# Nanobody variants against a bacterial IS110-family transposase

The target is a bacterial protein containing a transposase IS116/IS110/IS902 C-terminal domain. The binder is a 117-residue nanobody.

Target sequence: MESPIWKEREELLTSVPGAGKKTAQALIAELPELGEANREEIAKLVGLAPLNRDSGTYRGKRTTWGGRTAVRSSLYMAALSATRFNDKISAFYHRLMDRGKAQKVALVAAMRKLLVMLNTMVKNGTKWNPDLHTSSS

Starting nanobody: QVQLVESGGGLVQPGGSLRLSCAASRSLSSFILAGWYRQAPGKERESVASHLRDGSIFYADSVKGRFTISRDNAKNTVYLQMNSLKPEDTAVYYCTTVDKDTLVESWGQGTQVTVSS

Predicted structure:
């Protein structure tokens, strides 16, 4: 088919420092809602806040809890690398730790921030640009 | 705690190569991340390369194409091959690991790399 459509999305996702090929492939395979859902919906689908089954979840078709677990694991790895290689994620993560948050709490927050950034980039079809991202609405 | 012992630093001319080694006191499979930082005099520490447990590898933009991180699981050793070295690469290089369960980060004592003519 559609020829390398996942290749284009992979290139978009991997343009973000900290999001590697394995993360991109997991998101493409297991989170088809990426770029389609709004930021609150996408975070709930992945379960990056305390478990929120009471939040009226917008579920993706064919998504299973196992698939969401694989997505969370991939974002965890990406966030860990992003705290080292992505200036925006690193600054956000360290600011939380400077305010006294536990490391795991700060890392989960970094996972959410990374997910929201990736969702916006896929929705807009724009690659990572460190120089001009203040978000323009 | 994990003990990390770096070796392979030294003085080299611009354009030269060095290979850094980092021997870990535990299996590399116990880490979610193993990598290298460097700190030049008067500068903040920066991440140079990381090898994640899932096989993903990341480099700082300033070293891409010149540096290669690798692992030898049988020897519990992480390597950094540094080619086409520049004076800007002069720094103390630190091996680091992150425990896969606790997220505790461990550091070696560092090895000096000096690139000068």
């Amino acid at each position: 088919m559609e020829s390398p459509i996942w290749k284009e999305r992979e290139e978009l996702l991997t343009s973000v420092p900290g999001a590697g090929k394995k993360t991109a492939q997991a998101l493409i395979a297991e989170l088809p809602e990426l770029g389609e859902a709004n930021r609150e919906e996408i975070a709930k689908l992945v379960g990056l806040a305390p478990l929120n089954r009471d939040s009226g979840t917008y579920r993706g078709k064919r998504t299973t809890w196992g698939g969401r677990t694989a997505v969370r694991s991939s974002l965890y790895m990406a966030a860990l690398s992003a705290t080292r290689f992505n200036d925006k994620i690193s600054a956000f993560y360290h600011r939380l730790m400077d305010r006294g948050k536990a490391q795991k709490v700060a890392l989960v927050a970094a996972m959410r921030k990374l997910l929201v950034m990736l969702n916006t980039m896929v929705k807009n079809g724009t690659k990572w640009n460190p120089d001009l991202h203040t978000s323009s609405s | 705690q994990v003990q990390l012992v770096e070796s392979g630093g030294g003085l080299v001319q611009p354009g030269g190569s060095l290979r850094l080694s980092c021997a870990a006191s535990r299996s590399l499979s116990s880490f979610i991340l193993a990598g290298w930082y460097r700190q030049a005099p008067g500068k903040e520490r920066e991440s140079v390369a990381s090898h994640l447990r899932d096989g993903s590898i990341f480099y700082a933009d300033s070293v891409k194409g010149r540096f290669t991180i690798s692992r030898d699981n049988a020897k519990n050793t992480v390597y950094l091959q540094m080619n086409s070295l520049k004076p800007e690469d002069t720094a103390v290089y630190y091996c680091t690991t992150v425990d896969k369960d606790t997220l505790v980060e461990s550091w070696g004592q560092g090895t000096q790399v000096t690139v000068s003519s």

The target site comprises a loop (G18–G20) and helical residues K21–T23, Y76, M77, L80, S81, R84, F85, Q103, K104 and L107. Numbering is sequential along each chain, not by an antibody scheme. All structures and binding changes are computational predictions, not laboratory measurements. Each variant adds nanobody mutations to the baseline, the best design so far.

1. I32A shortens a CDR1 residue that packs against target Y76, M77 and L80. The variant is predicted to outperform the starting design and becomes the baseline. Alanine only grazes the same residues, so the branched isoleucine may have crowded this helix face.

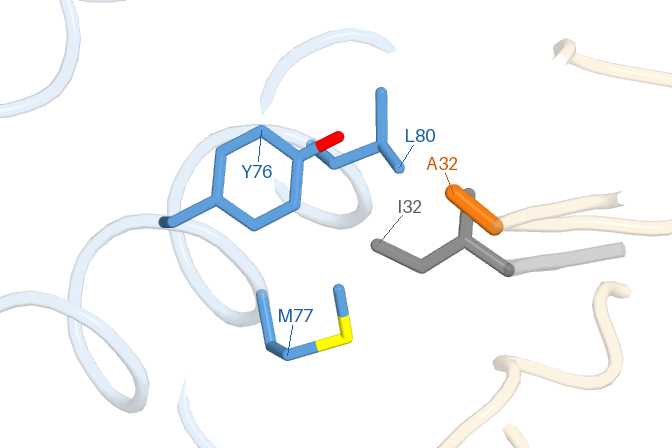
I32A beside target Y76, M77 and L80, with the old side chain gray, the new one orange and target residues blue. The close-ups each come from a single predicted structure, whose polar contacts are dashed; the text counts only contacts that most of the models share.

2. L33Y/F58H replaces a CDR1 leucine lying against target L80 and R84, and a CDR2 phenylalanine covering target G18–G20, S81 and F85. Judged against the baseline, the pair confers greatly diminished predicted binding. No reliable bound structure emerges. Both mutations add polar groups at packed positions, but this variant cannot separate their effects.

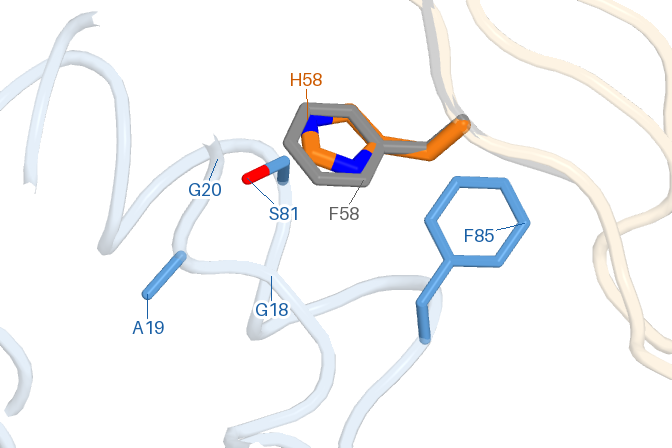
F58H superposed on the baseline pose, with target G18, A19, G20, S81 and F85.

3. L52P/V104W alters a CDR2 leucine resting on target M77 and S81, and a CDR3 valine at the fringe of target Q103. The variant is expected to be a far weaker binder, and its placement is uncertain. Proline could distort CDR2, or tryptophan could be too bulky.

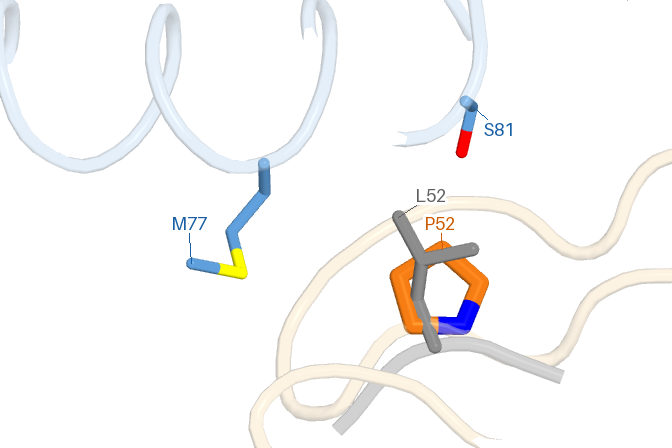
L52P with target M77 and S81.

4. D54I/Y59V changes two CDR2 residues: D54 contacts target M77 and forms a backbone hydrogen bond with target K22, while Y59 just reaches target F85. The variant falls far below the baseline in the prediction, with no dependable docking. Either β-branched replacement might disturb the shape of CDR2.

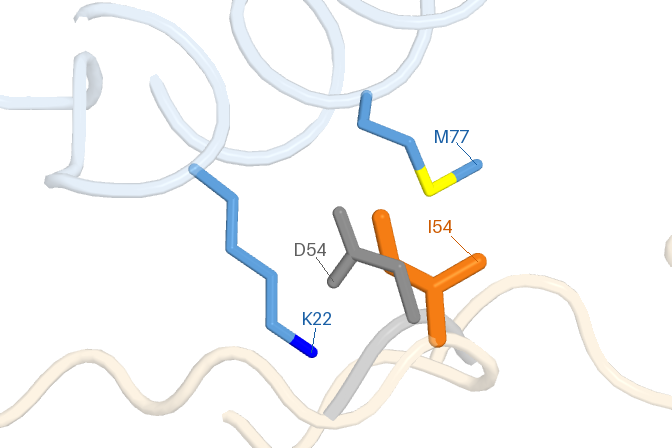
D54I superposed on the baseline pose, with target K22 and M77.

5. F58Y adds a hydroxyl to the ring covering the target's glycine-rich loop, S81 and F85. Relative to the baseline, it reduces predicted binding. Tyrosine hydrogen-bonds to the backbone of target G18 and G20 and keeps most of the packing, though not with A19. The new bonds may not repay the cost of accommodating and desolvating the hydroxyl.

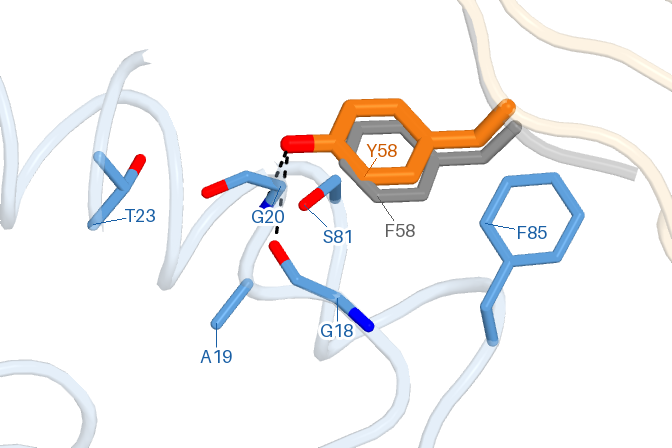
F58Y with target G18, A19, G20, T23, S81 and F85.

6. S50Y/Y59F mutates a CDR2 serine that sits against target F85, and the tyrosine at that ring's edge. The result is a much weaker predicted binder with no well-defined position on the target. Lack of room for tyrosine at position 50 is plausible, although Y59F may contribute.

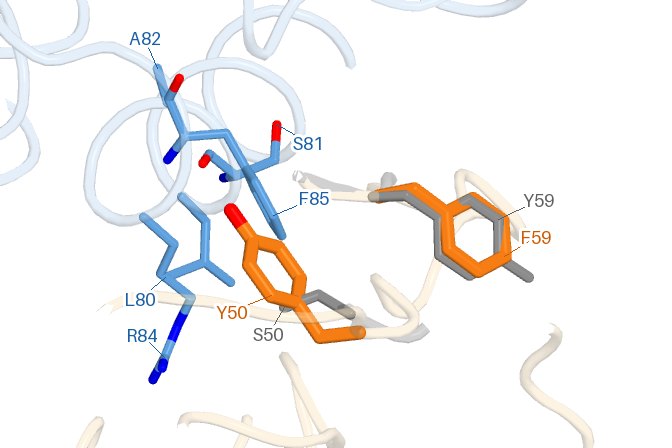
S50Y/Y59F superposed on the baseline pose, with target L80, S81, A82, R84 and F85.

7. S50T adds only a methyl group to the serine facing target F85. The variant is computed to underperform the baseline. Threonine still contacts F85 and gains no new partner. Together with variant 6, this suggests a tight space suited to a small side chain.

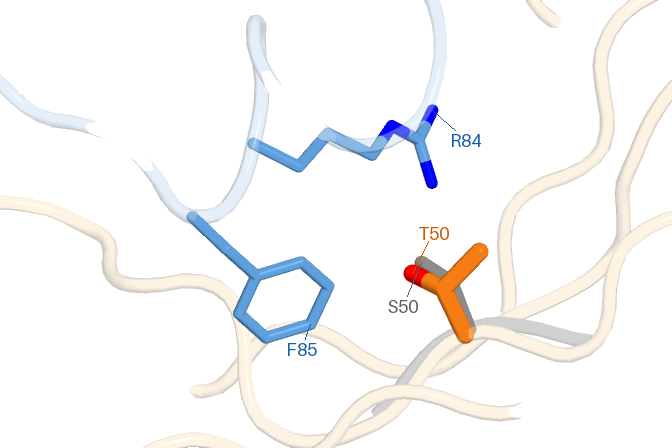
S50T with target R84 and F85.

8. L103S replaces a CDR3 leucine that, in the baseline, packs against target Y76, K104 and L107 and forms a backbone hydrogen bond with target Q103. Predicted binding drops sharply, and the complex cannot be modelled reliably. Serine probably offers too little nonpolar surface for this patch.

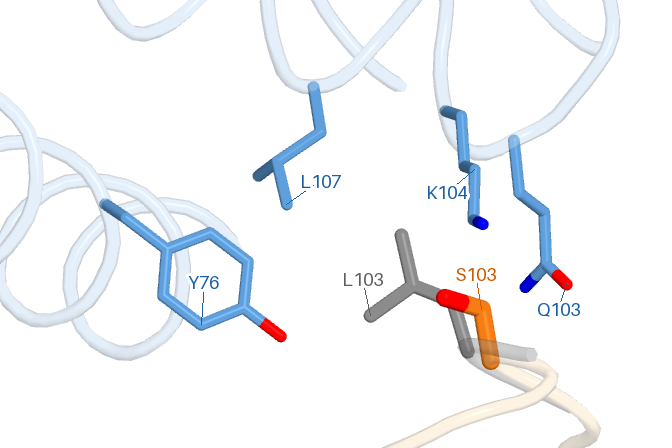
L103S superposed on the baseline pose, with target Y76, Q103, K104 and L107.

9. L33Y alone changes the leucine against target L80 and R84. The variant is expected to bind far more weakly, and no convincing complex forms. The larger, rigid ring probably does not fit the leucine's space. This mutation is enough to account for variant 2, leaving the effect of F58H unknown.

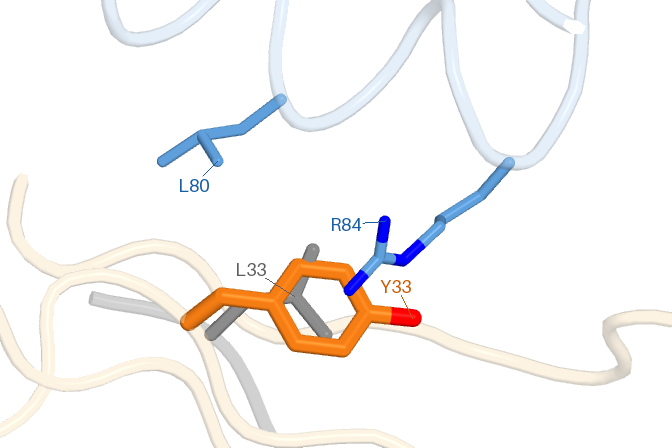
L33Y with target L80 and R84.

10. D54N/S56D moves a negative charge along CDR2, from the residue contacting target K22 and M77 to a serine that only brushes K22. The pair is predicted to outperform the baseline and replaces it. N54 packs against target K22 and M77 and hydrogen-bonds to T23. D56 lies against target G20 and K22, hydrogen-bonding to the K21–T23 backbone and the T23 side chain. Elsewhere, nanobody V98 gains contact with target L80, while nanobody D101 loses a backbone bond to target K104. Aspartate likely caps the start of the target helix, where free amide groups favor a negative charge, but neither mutation is tested alone.

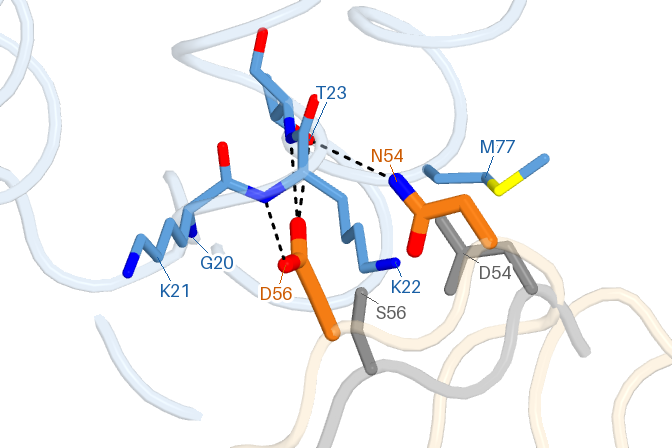
D54N/S56D with target G20, K21, K22, T23 and M77.

11. L33F/F58E changes the leucine against target L80 and R84, and the ring over target G18–G20, S81 and F85. Against the new baseline, it confers much poorer predicted binding. The nanobody shifts: F33 meets target P4, and E58 forms a salt bridge with target K7. Nanobody A32, N54 and V98 lose their links to target Y76, T23 and L80, respectively. The result fits an intolerance of aromatic rings at position 33, though the added charge may also matter.

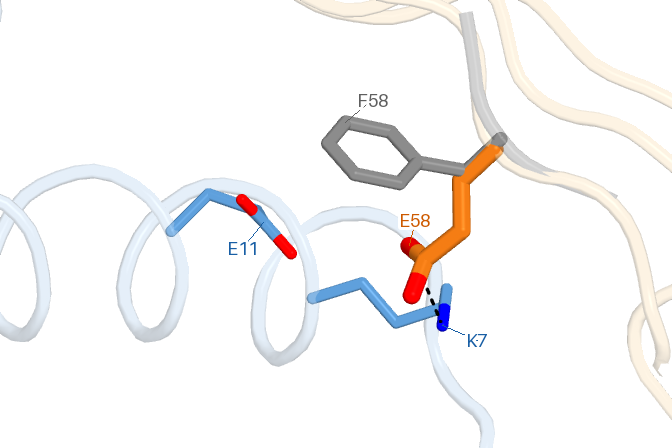
F58E with target K7 and E11, the baseline nanobody superposed on the variant's pose.

12. F58A removes the ring spanning the target loop, S81 and F85. The variant is predicted to bind about as well as the baseline, which is retained. Alanine contacts only F85, while nanobody D101 regains its backbone bond to target K104 and nanobody L103 packs against target Q103. Either the ring contributes little despite its broad contact, or these CDR3 adjustments compensate.

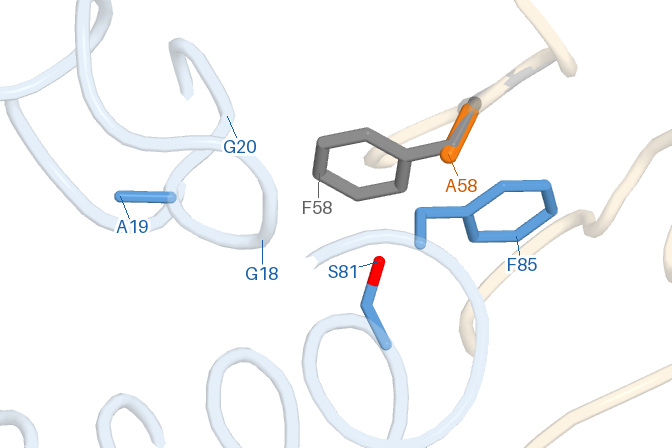
F58A with target G18, A19, G20, S81 and F85.

13. L103P replaces the leucine contacting target Y76, Q103, K104 and L107. The variant surpasses the baseline in the prediction and is carried forward. Proline keeps the packing against K104 and L107. Nanobody D99 and T102 now form backbone hydrogen bonds with target Y76, replacing that of nanobody K100. Nanobody Y37 and L52 stop packing against target R84 and S81, respectively. Proline probably holds CDR3 in a favorable shape while retaining nonpolar surface that serine lacks.

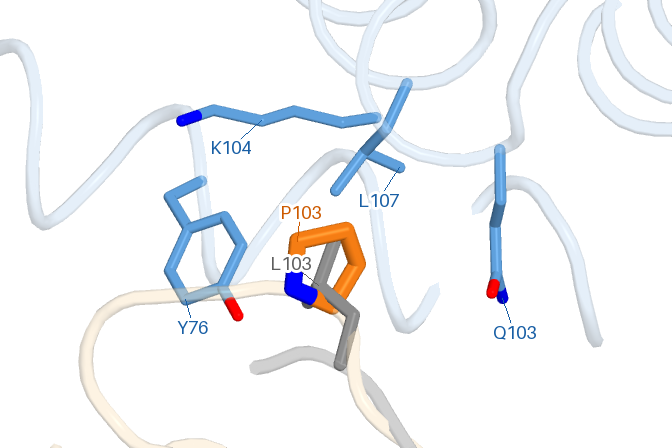
L103P with target Y76, Q103, K104 and L107.

14. F58Y/P103S mutates the ring over the target loop and the proline against target K104 and L107. Compared with the baseline, predicted binding is diminished. Y58 hydrogen-bonds to the backbone of target G18 and A19. S103 gives up proline's packing for a hydrogen bond to target Y76 and a backbone bond to target Q103. Nanobody T102 loses its bond to Y76, while nanobody D101 gains one to K104. Tyrosine at 58 and serine at 103 were each unfavorable earlier, so both may contribute, although the complex holds together here.

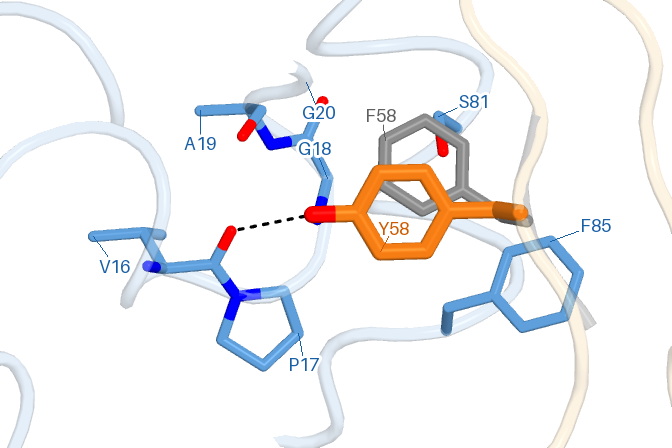
F58Y with target V16, P17, G18, A19, G20, S81 and F85.

15. E105L replaces the CDR3 glutamate that forms a salt bridge with target R84. The variant is a far weaker predicted binder, without a credible bound arrangement. Leucine cannot pair with the arginine, which probably leaves a positive charge uncompensated within the interface.

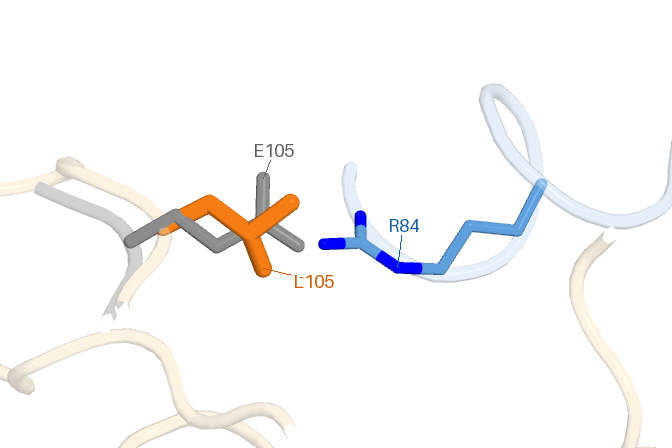
E105L superposed on the baseline pose, with target R84.

The best design is variant 13, carrying I32A/D54N/S56D/L103P. It is predicted to bind far better than the starting nanobody, and its interface is modelled with confidence.

Final nanobody: QVQLVESGGGLVQPGGSLRLSCAASRSLSSFALAGWYRQAPGKERESVASHLRNGDIFYADSVKGRFTISRDNAKNTVYLQMNSLKPEDTAVYYCTTVDKDTPVESWGQGTQVTVSS

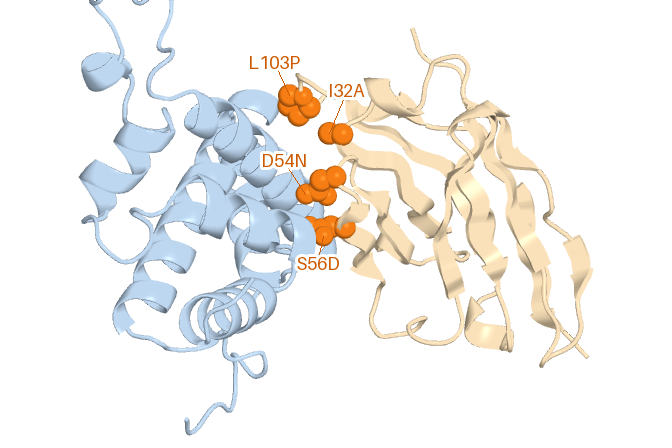
The final complex, with the target pale blue, the nanobody pale orange and side chains that differ from the start as orange spheres.

For this target, the predictions favor an acidic partner for R84, supplied by nanobody E105, with nanobody L33 packed against target L80 and R84. They favor small side chains at nanobody positions 32 and 50, facing target Y76 and F85. At the helix start around target K21–T23, they favor the hydrogen-bonding nanobody pair N54/D56. Against target K104 and L107, nanobody position 103 does best with a nonpolar residue, proline ahead of leucine. Nanobody position 58 accepts phenylalanine or alanine.

The predictions disfavor aromatic bulk at nanobody position 33, enlargement at 50, tyrosine at 58, serine at 103 and loss of the charge at 105. L52P/V104W and D54I/Y59V are also unfavorable, though only tested as pairs. Broader contact or extra hydrogen bonds alone do not ensure better predicted binding.